The target is the putative aminoacrylate peracid reductase RutC from Actinomycetes.

Target sequence: MGKESEVMAITLVNPGGLPAVDVYRQVSIASGSKLVFVAGQVAWDADGVTVGEGDLAAQAEQCYVNVATALAAAGASFADVAKLNVHVVDWTPDKMPLLLEGIERAAARLGVTPAAPATLLGVAALDVPEHLIEVEATAVLD

Starting minibinder sequence: SEKERILAELRRQLAEARAEFKRLLREYARAFERIGDAYDPRDQAILREIMRVFGQLADLYEQIGEVEAQ

Here is the predicted structure of the unmutated complex.
Amino acid sequence: MGKESEVMAITLVNPGGLPAVDVYRQVSIASGSKLVFVAGQVAWDADGVTVGEGDLAAQAEQCYVNVATALAAAGASFADVAKLNVHVVDWTPDKMPLLLEGIERAAARLGVTPAAPATLLGVAALDVPEHLIEVEATAVLD
Amino acid sequence: SEKERILAELRRQLAEARAEFKRLLREYARAFERIGDAYDPRDQAILREIMRVFGQLADLYEQIGEVEAQ
């Protein structure tokens, strides 16, 4: 038996022909034996109580913490995330600073932040009116 | 140790970048309150700065994690 293969994690790529975007990478290439699908996370605590009503930054923070909690149950972290989907009720570009603030607050608590490709969509509504954001993650493990 | 020295410097840079990020967030809120148009070039310019500093924060979190794992 020769030398063990190096473990291939997620490779992030910004290809030529697409702009470099500061907040995420354009492509993730993942190699592993396990797929982890995280249900869309809304801004609630462990008891199902809404956190940060009317406060997009607080809700974004809670959603990202909830995603991290779900990932940890599978032995994963944001470093293993290949793709994120972010849904914001009634999106307008002026909400971007609030979204990024919430994500950064979560990063400060977790010591890690995702750089994976992300899709951001405005939606008309989520499961209940007080939830302003929902975040879904897909990760890959060896 | 050298690891401790590297982490102290990275954490110092992180604190500086977080302070700049918060300053830009306040600057954007004030500009948007006065202008009220998310597509105005002045608001867009501040947003680009916010996104750039966010990218710096993301890089610093990654670097700290890599060093801590060594």

All structures here, and every judgment of whether a mutation helped, hurt or left binding alone, were computed rather than measured.

## Step 1: L25Y

L25Y, in the binder's first helix, was expected to reduce affinity. The leucine lay against target P97 and E101, and the tyrosine kept both while reaching L98. Elsewhere, binder K22 gained salt bridges to target E101 and E104, but binder A38 lost touch with P93 and D94. The larger ring may have shifted how the binder sat. The starting design remained the parent sequence, the one on which the next mutation was made.

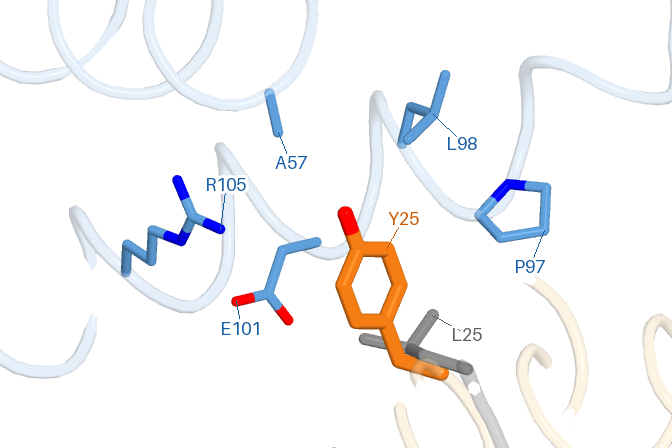
L25Y, with the old side chain in gray, the new one in orange, and target residues including P97, L98 and E101 in blue. Each close-up shows one of several predicted models, with close polar atoms joined by dashes; the text follows the consensus of the predictions, so the two can differ.

## Step 2: F54I

With F54I in the second helix, the design was far less likely to bind, by the model. The phenylalanine had nestled among target V23, L100, I103 and E104, a largely hydrophobic patch, whereas the mutant could not be placed reliably. A shorter, β-branched side chain probably could not fill the ring's space.

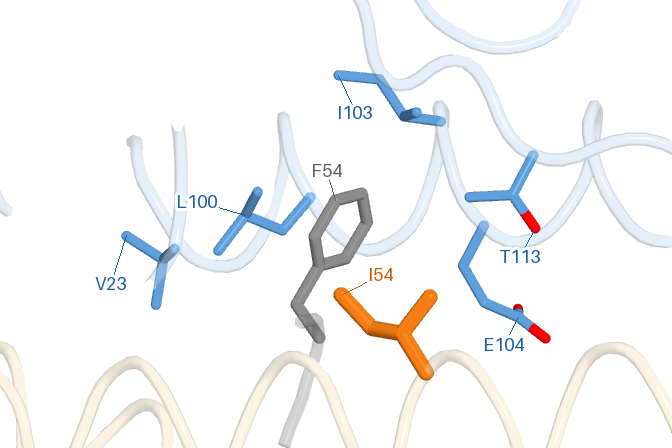
F54I beside target V23, L100, I103, E104 and T113.

## Step 3: K22Y

K22Y, in the first helix, was expected to enhance affinity and was carried forward. The lysine had made no consistent contact, while the tyrosine rested against target E101 and E104. A ring can cover the methylene groups of glutamates, although the benefit could equally have come from removing the lysine.

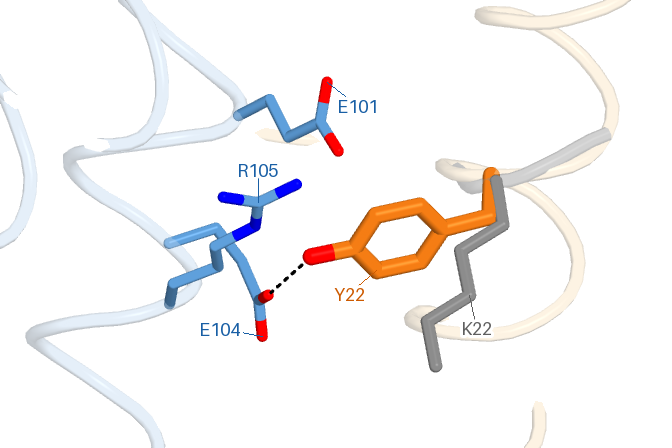
K22Y with target E101, E104 and R105.

## Step 4: A38V

Predicted affinity was essentially unchanged by A38V, in the loop between the binder's helices. Valine touched target P93 and D94 just as alanine had, so its extra methyl groups found no new partner. The parent sequence kept alanine.

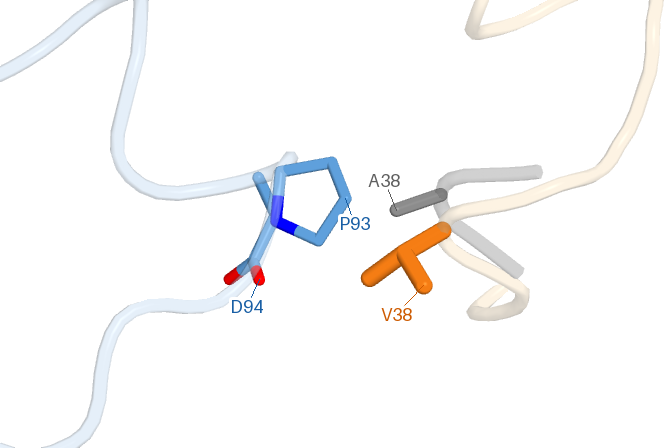
A38V next to target P93 and D94.

## Step 5: L57I/Y61R

The second-helix pair L57I/Y61R made binding more likely, by the model, and both mutations entered the parent sequence. Isoleucine preserved leucine's contact with target E104. Y61 had hydrogen-bonded to target E104 and the A108 backbone while leaning on A107, A108 and G111. The arginine instead formed a salt bridge with E104, ran along A107, G111 and V112, and hydrogen-bonded to T113.

Binder F54 and A58 also came against target T113, while binder Y22 left E104. Arginine's length and charge plausibly suited a site spanning an acidic helix and the loop beyond it, but neither mutation was tested alone, so the credit belonged to the pair.

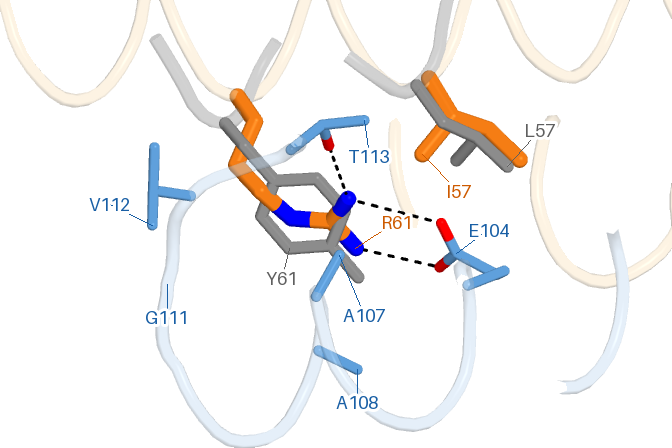
L57I/Y61R with target E104, A107, A108, G111, V112 and T113.

## Step 6: I57M

I57M left the design about as likely to bind, by the model, and was not retained. Methionine met target E104 as isoleucine had, and binder R61 lost its contact with G111. The position seemed to accept either a branched or a flexible hydrophobic side chain.

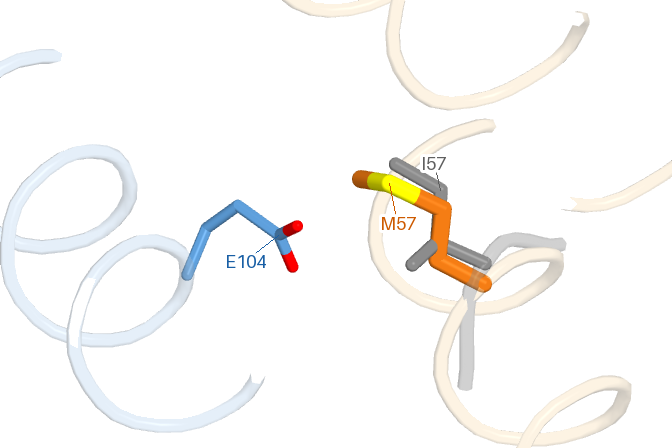
I57M beside target E104.

## Step 7: F54E

A large reduction in affinity was predicted for F54E. The ring had been contacting target V23, L100, I103, E104 and T113, and no trustworthy binding mode emerged with glutamate. Burying a carboxylate beside hydrophobic residues and another acid would be costly. Since isoleucine had also failed, the ring's size and shape probably mattered as well, and F54 stayed.

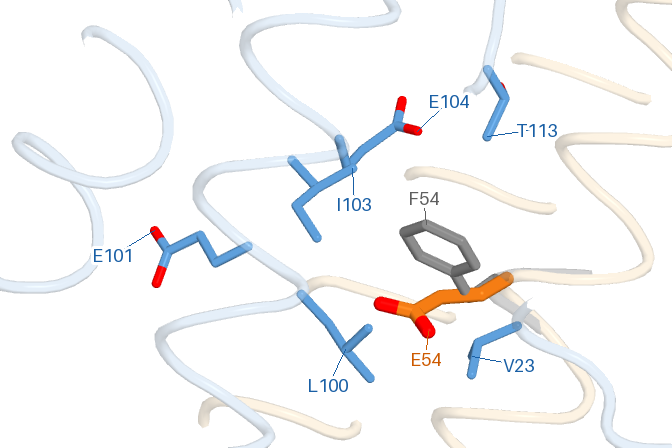
F54E laid onto the earlier design's pose, with target V23, L100, E101, I103, E104 and T113.

## Step 8: A29K

A29K, in the first helix, was expected to enhance affinity and joined the parent sequence. Neither alanine nor lysine engaged the target consistently, and the only contact change was that binder R61 let go of target G111. Added positive charge might have complemented the acidic target surface from a distance, but the contacts did not explain the gain.

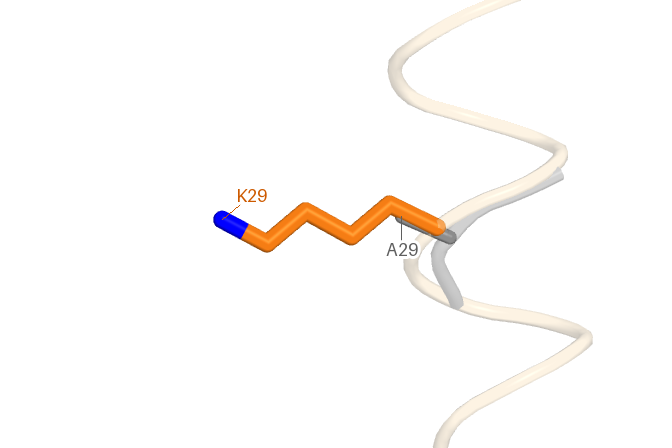
A29K, with no target residue near enough to draw.

## Step 9: A58G

The model rated A58G, in the second helix, about level with the parent sequence, which stood. Alanine's methyl group had touched target T113, and glycine only grazed it. That small contact apparently contributed little.

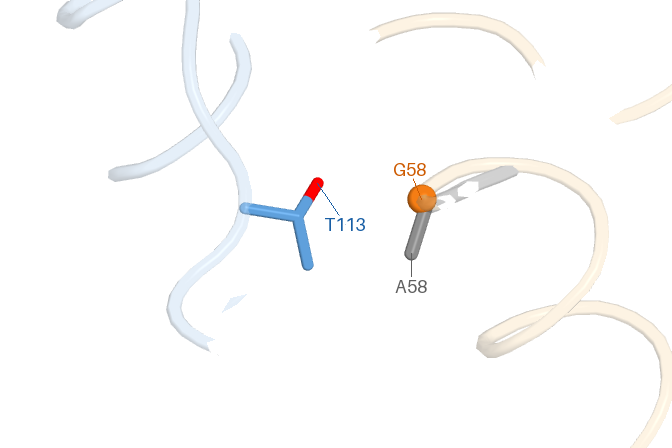
A58G opposite target T113.

## Step 10: F21S

F21S, in the first helix, made the design much less likely to bind, by the model. Phenylalanine had covered target L100, E101 and E104, and with serine the binder found no convincing placement. A small polar group presumably could not replace that broad nonpolar surface against the target helix.

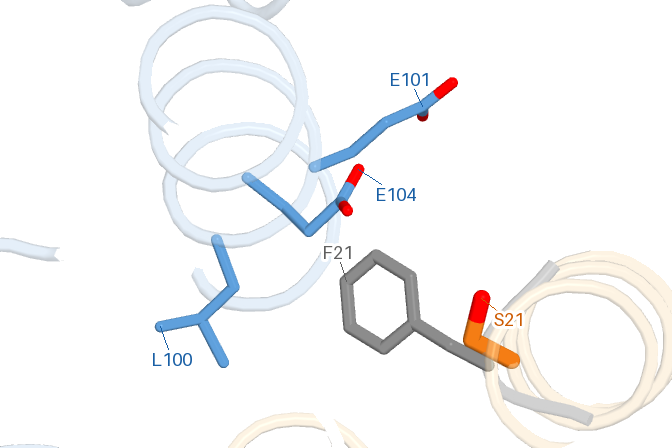
F21S with target L100, E101 and E104.

## Step 11: L25H

Affinity was expected to fall with L25H, so leucine stayed. Histidine remained against target P97 and hydrogen-bonded to its backbone but lost E101, while binder R61 regained G111. Taken with L25Y, this suggested that an aliphatic side chain fitted here better than a ring bearing polar atoms.

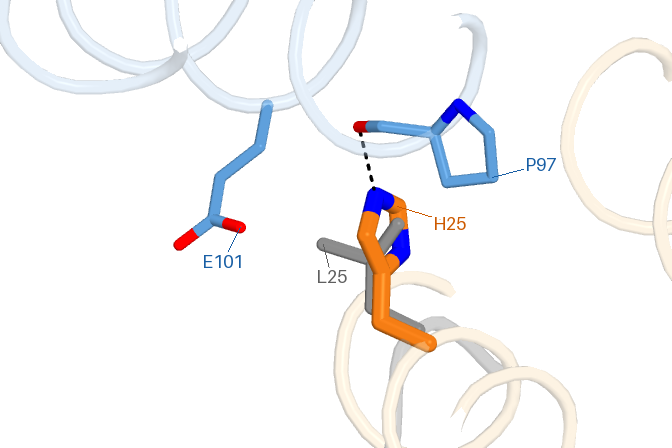
L25H beside target P97 and E101.

## Step 12: F21Y

F21Y was expected to reduce affinity sharply and was set aside. Tyrosine kept the ring's contacts with target L100, E101 and E104 and added hydrogen bonds to the backbone of L100 and E101. Binder R18 and Y22 gained interactions with target E104, and binder D59 formed a salt bridge with target R25.

These added contacts did not account for the loss. One possibility is that the hydroxyl was crowded against a helix whose backbone was already hydrogen-bonded, and gained too little to pay for shedding its water.

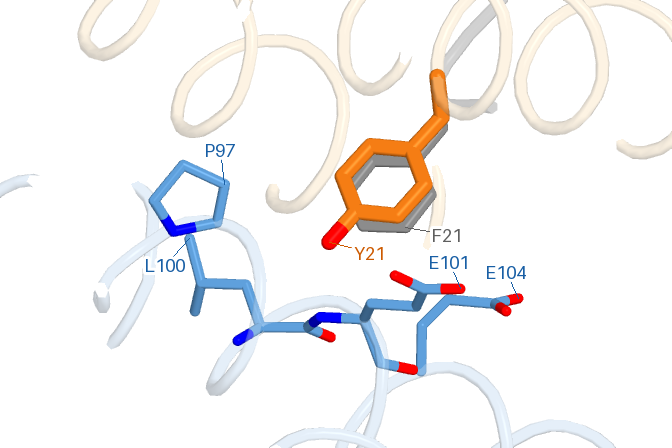
F21Y with target P97, L100, E101 and E104.

## Step 13: D43L

After D43L, early in the second helix, the design was more likely to bind, by the model, and became the parent sequence. Neither residue made a lasting target contact, so the interface offered no direct explanation. Removing a negative charge near an acidic target could have helped, as could leucine's greater helix propensity.

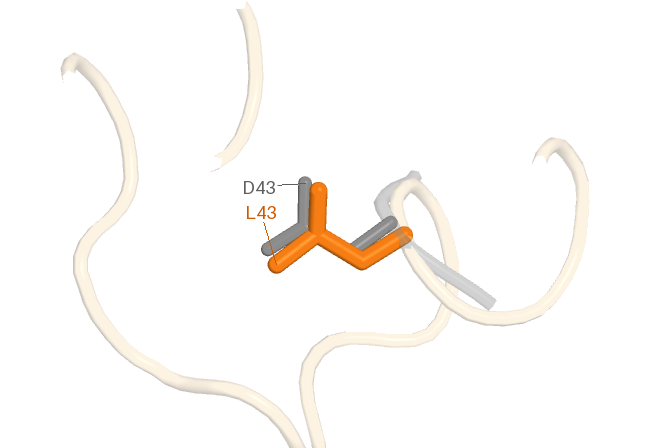
D43L, with no target residue within drawing range.

## Step 14: A19R

A19R, in the first helix, had no appreciable effect on predicted affinity and was not kept. Like the alanine, the arginine found no regular partner on the target. Extra positive charge was apparently not useful everywhere.

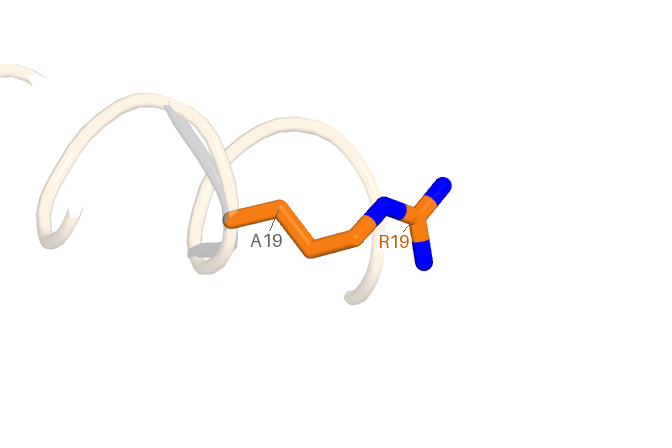
A19R, with no target residue close enough to show.

## Step 15: R18Y/A38R

Together, R18Y/A38R lowered the modelled likelihood of binding, leaving the parent sequence in place. In the first helix, tyrosine traded R18's salt bridge to target E104 for a hydrogen bond and close contact. In the loop, arginine kept alanine's contacts with target P93 and D94, reached T92 and formed a salt bridge with D94. The lost charge pair at E104, the added bulk in the loop, or both could have been responsible.

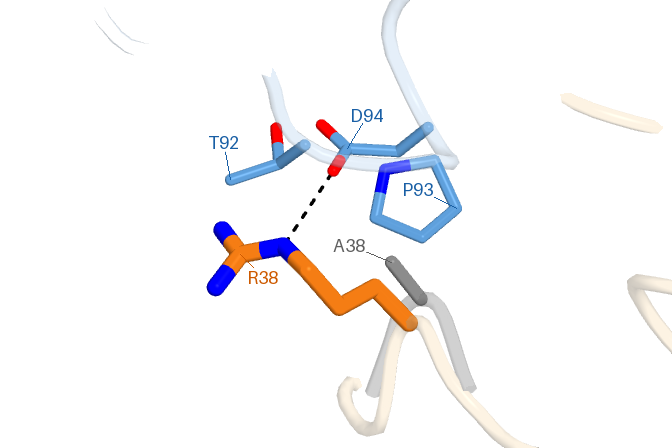
A38R with target T92, P93 and D94.

## Step 16: Y39G

The loop mutation Y39G was expected to leave affinity much as it was. Tyrosine had leaned on target P93, and glycine made no stable contact, which suggested that this ring was dispensable. With nothing gained, Y39 remained.

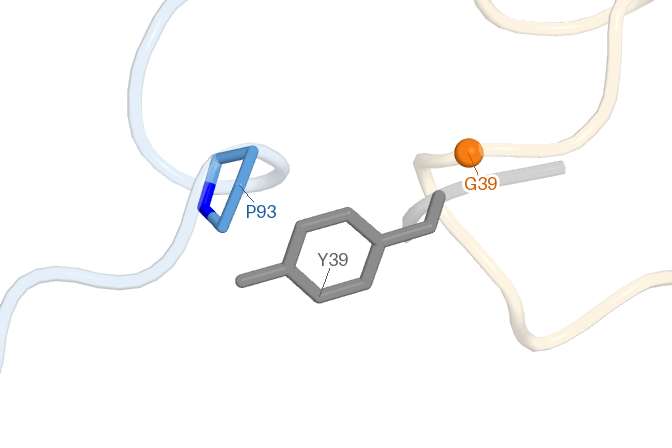
Y39G next to target P93.

## Step 17: L47I

By the model, binding was about equally likely with L47I in the second helix. Isoleucine maintained leucine's contacts with target M96 and P97 and also reached P93. Either isomer seemed to serve this nonpolar patch, and the parent sequence kept leucine.

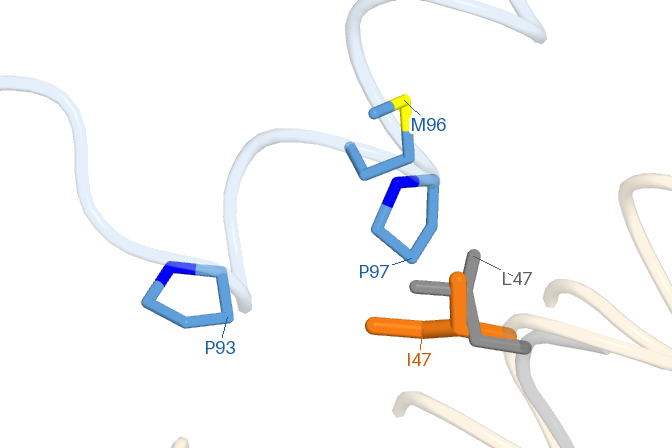
L47I among target P93, M96 and P97.

## Step 18: Y22G

Y22G brought no clear change in expected affinity and was not adopted. Glycine gave up the tyrosine's remaining contact, with target E101. The earlier gain from K22Y may therefore have owed more to losing lysine than to adding a ring, or the ring may have mattered less once it no longer reached target E104.

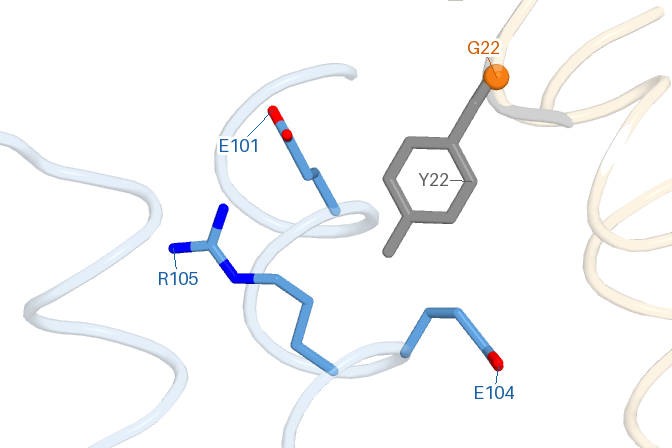
Y22G with target E101, E104 and R105.

## The final design

The best design carried K22Y/A29K/D43L/L57I/Y61R. By the model it was far more likely to bind than the starting design, and its interface was predicted with confidence.

Final sequence: SEKERILAELRRQLAEARAEFYRLLREYKRAFERIGDAYDPRLQAILREIMRVFGQIADLREQIGEVEAQ

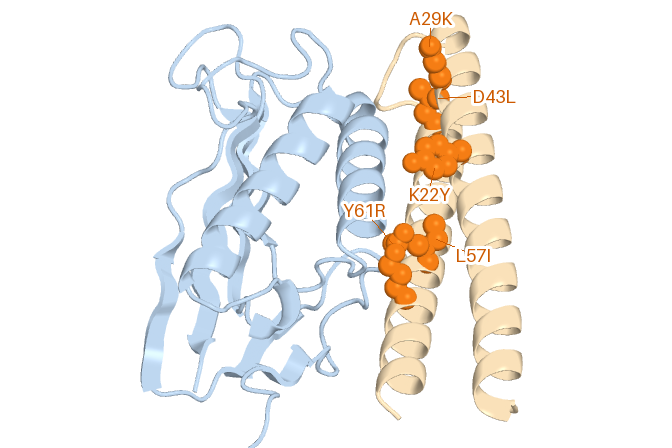
The whole final complex, with the target in pale blue, the binder in pale orange and side chains that differ from the start as orange spheres.

## What the target wanted from a binder

The predictions favored phenylalanines at binder positions 21 and 54, set against the target helix around L100 and E104, with F54 also reaching V23 and I103. Every replacement tried at either position carried a large predicted penalty, even the addition of a hydroxyl in F21Y. Beside them, binder position 25 favored leucine over tyrosine or histidine against target P97 and E101.

Around that core, the favored design had R18 and R61 pairing with target E104, and R61 extending to T113, although both positions were changed only in double mutants. Lysine at binder position 29 and leucine at 43 were preferred without steady target contact, and tyrosine was preferred to lysine at 22, where glycine later did about as well. Binder positions 38, 47 and 57 tolerated conservative hydrophobic swaps, and 39 and 58 tolerated glycine. Binder Y28, F32, I50 and M51 also touched the target but were never varied.

The changes to avoid, on these predictions, were shrinking the core rings or putting polar or charged groups into the core, even where they offered new hydrogen bonds.